Scientist: The target is major sperm protein isoform alpha from Ascaris suum: AQSVPPGDINTQPSQKIVFNAPYDDKHTYHIKITNAGGRRIGWAIKTTNMRRLSVDPPCGVLDPKEKVLMAVSCDTFNAATEDLNNDRITIEWTNTPDGAAKQFRREWFQGDGMVRRKNLPIEYNL

The starting nanobody, numbered sequentially along its chain, is: EVQLQASGGGLVQPGGSLRLSCAASGITSDFDVMSWYRQAPGKQREVVATIYDDGRTKYQDSVEGRFTISRDMAKNTVYLQMNSLKPEDTAVYFCNAELLDGDYKQYWGQGTQVTVSS

The two are predicted to dock like this:
Amino acid sequence: AQSVPPGDINTQPSQKIVFNAPYDDKHTYHIKITNAGGRRIGWAIKTTNMRRLSVDPPCGVLDPKEKVLMAVSCDTFNAATEDLNNDRITIEWTNTPDGAAKQFRREWFQGDGMVRRKNLPIEYNL
Amino acid sequence: EVQLQASGGGLVQPGGSLRLSCAASGITSDFDVMSWYRQAPGKQREVVATIYDDGRTKYQDSVEGRFTISRDMAKNTVYLQMNSLKPEDTAVYFCNAELLDGDYKQYWGQGTQVTVSS
Repeated sequence: AQSVPPGDINTQPSQKIVFNAPYDDKHTYHIKITNAGGRRIGWAIKTTNMRRLSVDPPCGVLDPKEKVLMAVSCDTFNAATEDLNNDRITIEWTNTPDGAAKQFRREWFQGDGMVRRKNLPIEYNL
Repeated sequence: EVQLQASGGGLVQPGGSLRLSCAASGITSDFDVMSWYRQAPGKQREVVATIYDDGRTKYQDSVEGRFTISRDMAKNTVYLQMNSLKPEDTAVYFCNAELLDGDYKQYWGQGTQVTVSS
């Protein structure tokens, strides 16, 4: 069967995620993810640094125009000694199968359908 | 200038209740996320409760069932009703607000002390 590419998402912030010093407390910020397309999508998050970065919720389902506010947290770390470059969050999304229940399934990303990705680099202000 | 003013702290006996308030001024739009944090002496600041613009709430496990976060949209005010207070709830409580419209912005209030002791 022909796959239909998933539509766009919008994120706020749209370009990057910024954390601010000091890094001796856990920081939690939020990202708004909006389904800007015309079809229901399943979405999921990957991060580059699971030691200090976490997200909640890490996945979900969005109908057209629906949004989610996802917490992004940064655990404490020593900014003088750790690599501050190349951290990012990647949002992946794909169309849900016709007739599927509105409950996230990892299998949607493992089939023949197209998966789209958006990277949000992480900037650590010192 | 956006300012968050936290109030309502005080000294209370174990089992007692307090209601914290956090009023915002200097803002022209509604916050997307409002939260209460606390910091006990020598401890890291931790999130206690969060309320989202759709009314959804989240709580730290240790306070769920005892604390209730709410907001008054017309007054740009968030509340934390704290019931069944325990000595381990003693901390400085801070309110926090996030605005995701356009550029991301986060604001902190000054803390209000909550002390639970007999």

Colleague: All structures and binding changes here are computed predictions, not measurements.

Scientist: Is L100N in the nanobody bad news for binding?

Colleague: Yes, predicted binding suffers. Leu100 in CDR3 rests against the target's His30, Ile31 and Lys32, and its backbone hydrogen-bonds to the target's Gln12. With asparagine, no reliable pose emerges. A polar amide is probably a poor substitute for that hydrophobic packing.

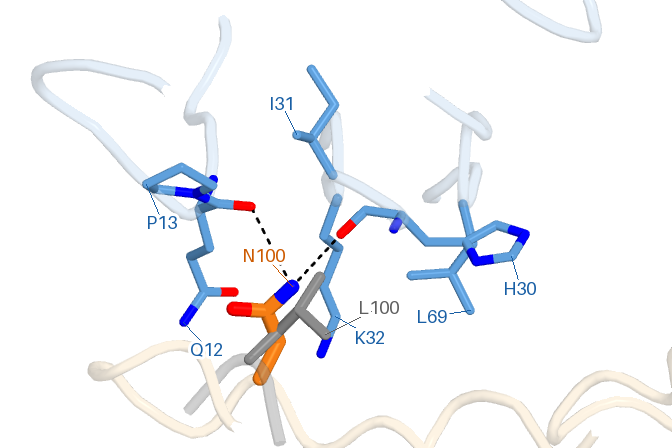
L100N, with the old side chain in gray, the new in orange, and target residues including His30, Ile31 and Lys32 in blue. In every panel, a dashed line is a polar contact in that particular model; the text follows the consensus of the predictions, so the two can differ.

Scientist: What is the binding consequence of R56E?

Colleague: Reduced binding is predicted. Arg56 in CDR2 only grazes the target's Leu69, yet this candidate cannot be placed with confidence. The charge reversal may matter, but such a faint contact does not explain the result.

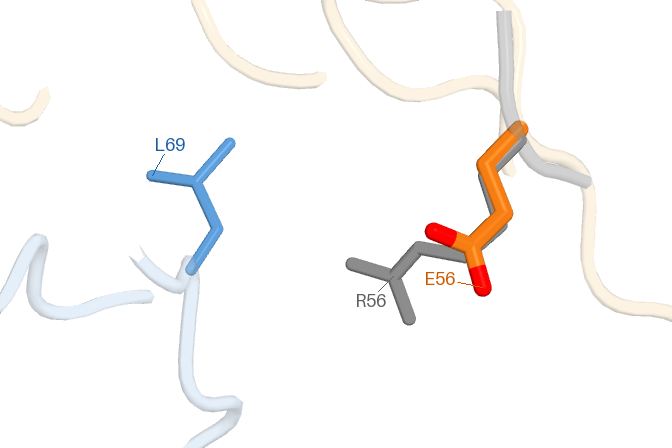
R56E laid onto the template's pose, beside target Leu69.

Scientist: After D101G, does the nanobody bind more or less avidly?

Colleague: Less avidly, the model suggests. Asp101 in CDR3 just brushes the target's Gln12, and glycine leaves the pose uncertain. Extra loop flexibility or the missing charge could be responsible, though the contacts cannot say.

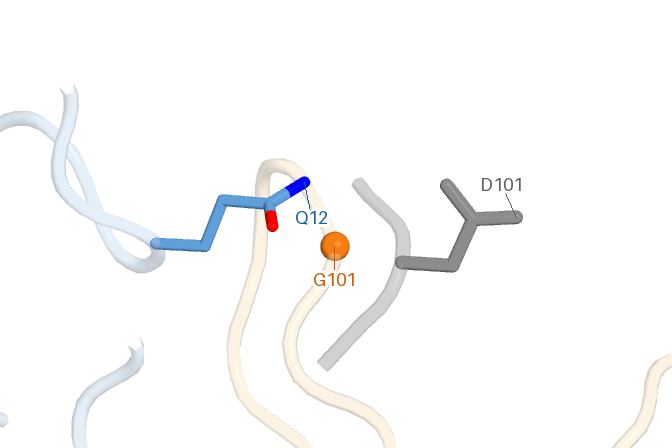
D101G near target Gln12.

Scientist: Can D53L+R56Y+D101N+Y104R be regarded as beneficial?

Colleague: No, it is predicted to be detrimental, with no dependable pose. It removes the salt bridge from Asp53 in CDR2 to the target's Lys67, and replaces Tyr104 in CDR3, which lies against the target's Tyr29. The light contacts at 56 and 101 are disturbed too, so no single mutation can take the blame.

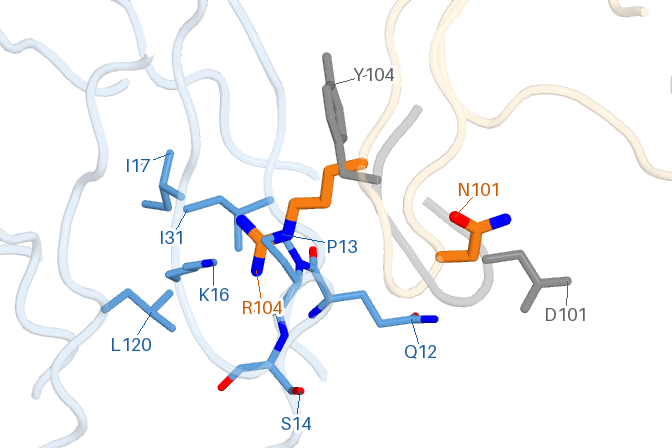
Y104R and D101N laid onto the template's pose, with target residues including Gln12, Pro13, Lys16 and Ile17.

Scientist: Does F31D+G102R spell trouble for binding?

Colleague: No, predicted binding rises, and this becomes the template. Phe31 in CDR1 has no lasting contact, whereas Asp31 forms salt bridges with the target's Lys32 and Lys67. The nanobody's Asp32 gives up its own bridge to Lys32, while Tyr104 gains contacts with the target's Pro13 and His30. In CDR3, Arg102 loses glycine's faint touch on the target's Gln12. An acid between two lysines is the plausible explanation, although the mutations arrive together.

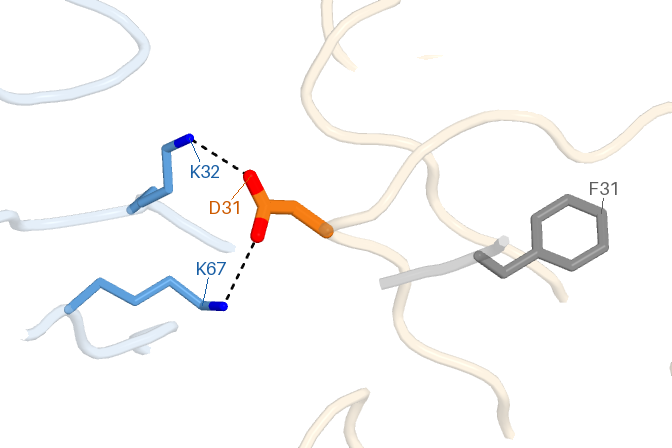
F31D with target Lys32 and Lys67, the old binder laid onto the new pose.

Scientist: How would you summarise the effect of D31N?

Colleague: Weaker predicted binding, with no convincing pose. Asparagine is about the size of aspartate but neutral, so it cannot form salt bridges with the target's Lys32 and Lys67. That suggests the charge is what counts here.

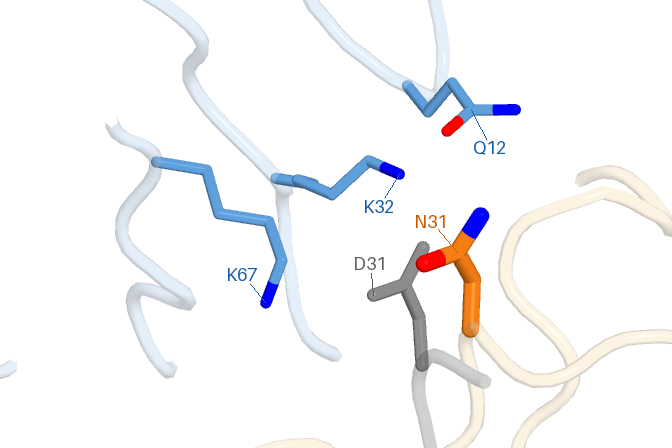
D31N near target Gln12, Lys32 and Lys67.

Scientist: With D103E, is the grip tighter or looser?

Colleague: Tighter, according to the model, so Glu103 joins the template. Asp103 in CDR3 makes no steady contact, but glutamate, one carbon longer, reaches the target's Pro13. Tyr104 shifts from the target's Tyr29 and His30 toward Ile17 and the backbone of Lys16. Framework Gln44 also gains a hydrogen bond to the backbone of the target's Asp24. The benefit may come from both reach and rearrangement.

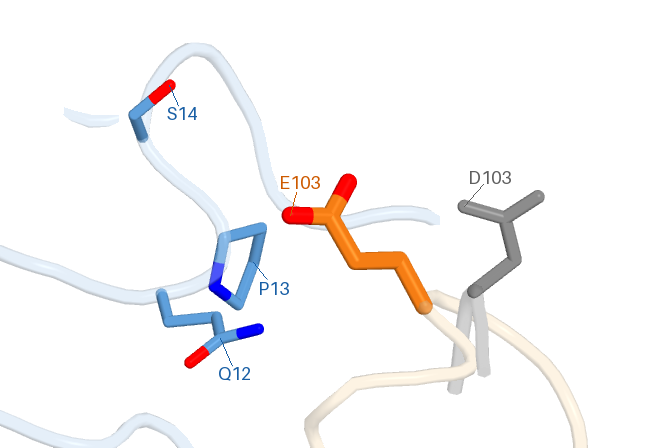
D103E beside target Gln12, Pro13 and Ser14.

Scientist: Does D31L+R56L+L100F+D101S help engage the target?

Colleague: No, the prediction is far worse, and no trustworthy pose remains. Leu31 cannot pair with the target's two lysines, and Phe100 brings a bulky ring to the spot against its His30 and Lys32. Either could hurt, but their effects cannot be separated from those at the lightly touching positions 56 and 101.

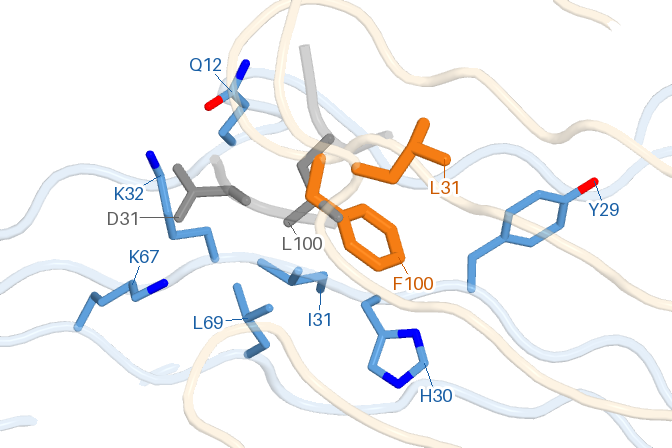
L100F and D31L laid onto the template's pose, with target residues including His30, Lys32 and Lys67.

Scientist: Is L100V bad news?

Colleague: No, good news: predicted binding improves, and Val100 is carried forward. Leucine packs against the target's His30 and Lys32, while valine sits against His30, Ile31 and Leu69. The backbone hydrogen bond to the target's Gln12 passes from position 100 to Asp101. Asp31 also gains contact with the target's Leu69, and Tyr104 trades packing on Ile17 for a hydrogen bond to the backbone of Val18. Given the asparagine result, this site seems to favor something both compact and hydrophobic.

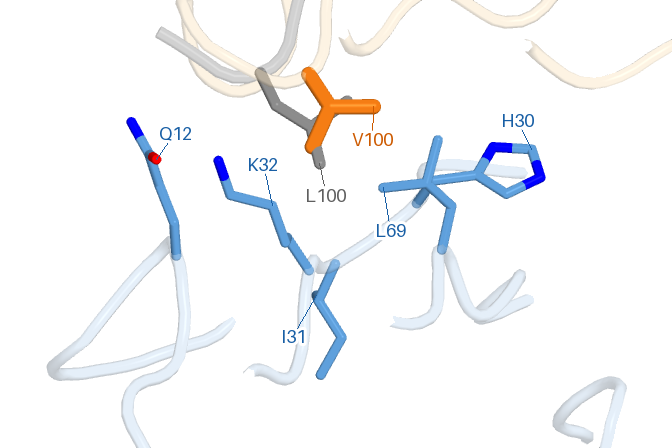
L100V among target Gln12, His30, Ile31, Lys32 and Leu69.

Scientist: What does Y52F+D101E do to binding?

Colleague: It sharply reduces predicted binding and leaves the pose unresolved. Tyr52 in CDR2 packs against the target's His30 and Leu69 and hydrogen-bonds to His30. Phenylalanine keeps the ring but lacks the hydroxyl. Glu101 keeps its charge, but its extra length might disturb the backbone bond to the target's Gln12. Either or both could be responsible.

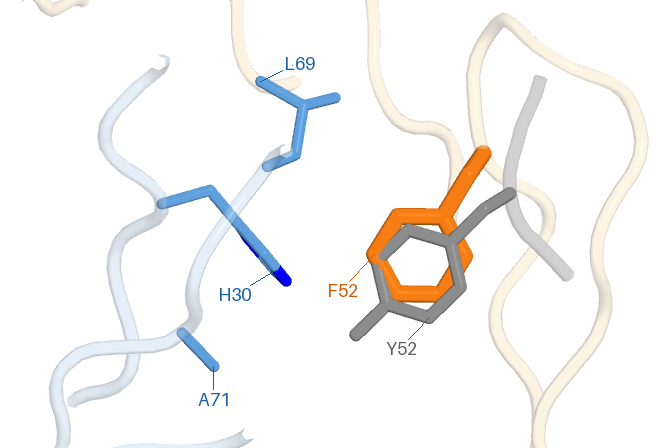
Y52F beside target His30, Leu69 and Ala71.

Scientist: After D30E+M34R+T57L+R102E, is binding more or less avid?

Colleague: More avid in the prediction, and all four enter the template. Positions 30 and 34 in CDR1, 57 in CDR2 and 102 in CDR3 make no steady target contact before or after. Loop shape or charge distribution may contribute, but the contacts leave the gain unexplained.

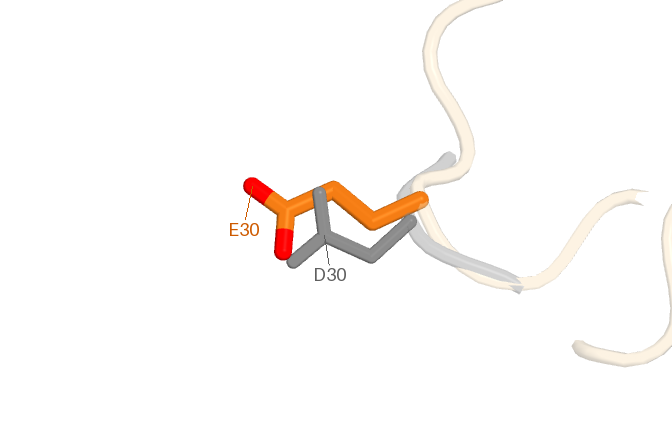
D30E, with no target residue close enough to be drawn.

Scientist: Is Q106N beneficial?

Colleague: No, it is predicted to make little difference, so the template keeps Gln106. This CDR3 glutamine hydrogen-bonds to the backbone of the target's Thr28, while the shorter asparagine merely skims Tyr29. A salt bridge that Asp101 now makes with the target's Lys32 also disappears. Neither bond looks essential in this setting.

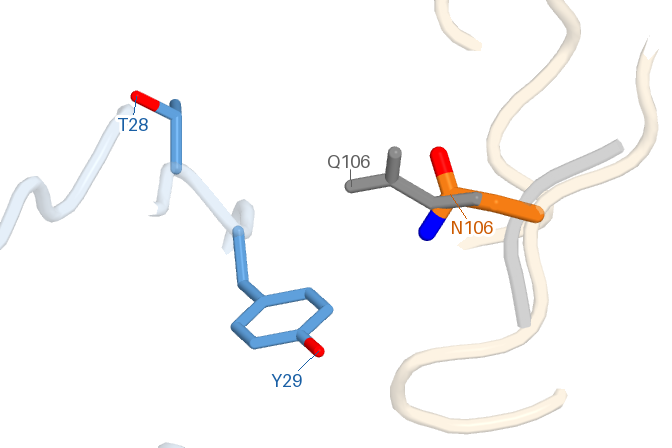
Q106N near target Thr28 and Tyr29.

Scientist: Does S29F hurt?

Colleague: Yes, modelled binding falls. Neither residue at this CDR1 position holds a target contact. However, Asp31 loses its packing on the target's Leu69, and Asp101 and Glu103 lose their contacts with its Gln12. The large ring may be unsettling the loops indirectly.

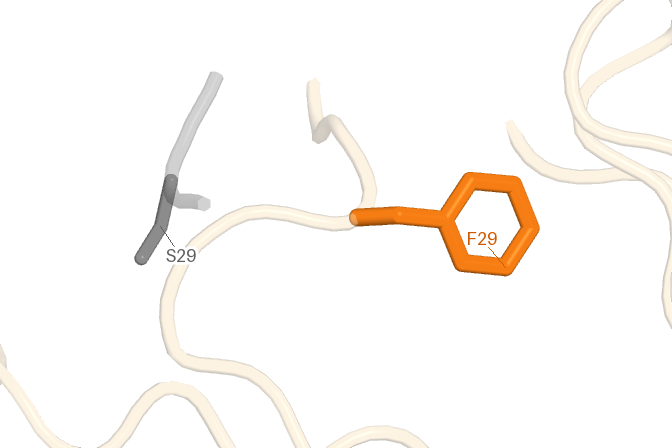
S29F, the old binder laid onto the new pose, with no target residue near enough to draw.

Scientist: And the consequence of S29F+K105H?

Colleague: Reduced binding is again predicted, relative to the template. Neither position 29 nor 105 in CDR3 engages the target steadily, before or after. Val100 picks up the target's Lys32, and Glu102 its Gln12 and Pro13. But Asp31 again leaves Leu69, and Asp101 loses its bonds to Gln12 and Lys32. His105 does not make up for Phe29.

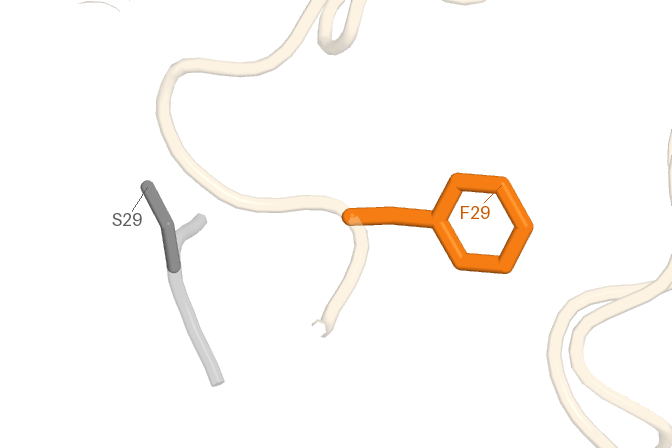
S29F from S29F+K105H, the old binder laid onto the new pose, with no target residue in drawing range.

Scientist: Does Y104R make binding stronger or weaker?

Colleague: Much weaker, the model indicates. Tyr104 hydrogen-bonds to the backbone of the target's Lys16 and Val18 and packs against Val18 and Tyr29. Arginine touches Pro13 and Tyr29 but makes neither hydrogen bond. Contacts also vanish between Asp31 and target Leu69, Arg56 and target Pro57, and Asp101 and target Gln12. The rigid ring and its hydroxyl seem to anchor the wider interface in a way a flexible, charged chain cannot.

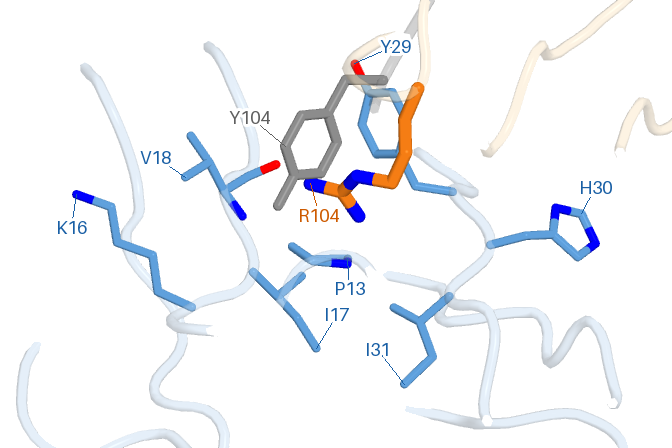
Y104R with target residues including Pro13, Lys16, Val18 and Tyr29.

Scientist: Can V33Y+D53V+V100L+E103M be considered beneficial?

Colleague: No, it is predicted to be strongly detrimental, with no credible pose. Tyrosine may crowd the place where Val33 in CDR1 meets the target's His30, and Val53 cannot form the salt bridge to its Lys67. Leu100 reverses an earlier gain, and methionine replaces the glutamate lying against the target's Gln12 and Pro13. Their individual shares are unknown.

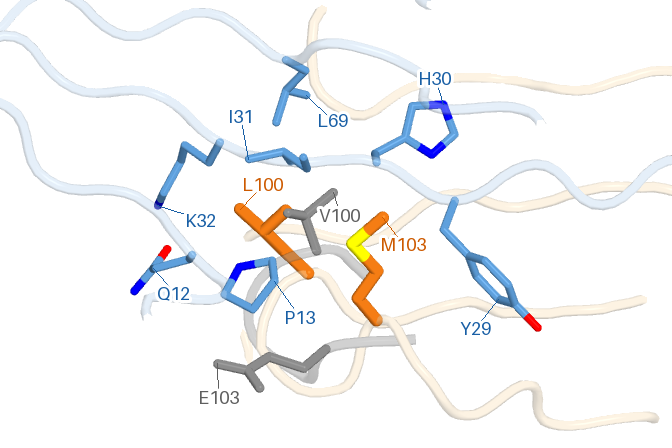
V100L and E103M with target residues including Gln12, Pro13, His30, Ile31 and Leu69.

Scientist: Which design comes out best overall?

Colleague: The template carrying D30E+F31D+M34R+T57L+L100V+G102E+D103E relative to the start. Its predicted binding is far better, and its modelled interface is moderately confident. The sequence is: EVQLQASGGGLVQPGGSLRLSCAASGITSEDDVRSWYRQAPGKQREVVATIYDDGRLKYQDSVEGRFTISRDMAKNTVYLQMNSLKPEDTAVYFCNAELVDEEYKQYWGQGTQVTVSS

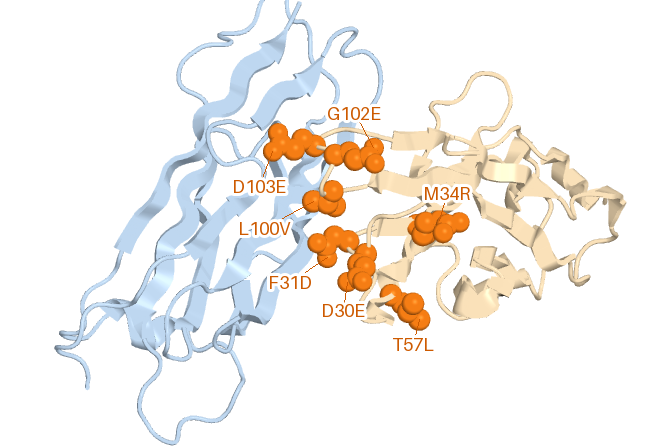
The whole final complex, target in pale blue and binder in pale orange, with side chains that differ from the start as orange spheres.

Scientist: So what does this target want from a binder?

Colleague: The predictions favor acids facing its Lys32 and Lys67, most clearly the nanobody's Asp31, with Asp53 and Asp101 also forming salt bridges. Around the target's His30, they favor a compact, hydrophobic Val100, alongside Val33 and the hydrogen-bonding Tyr52 and Glu98. Tyr104 supplies an aromatic ring and bonds to the backbone of the target's Lys16 and Val18, while Glu103 has the length to reach Pro13. The nanobody's Lys58 pairs with the target's Asp56, though that position and 98 are never varied.

The predictions argue against neutralising position 31, putting asparagine at 100 or replacing Tyr104 with arginine. They also disfavor glutamate at 56, glycine at 101 and phenylalanine at 29, so even positions with little direct contact need care.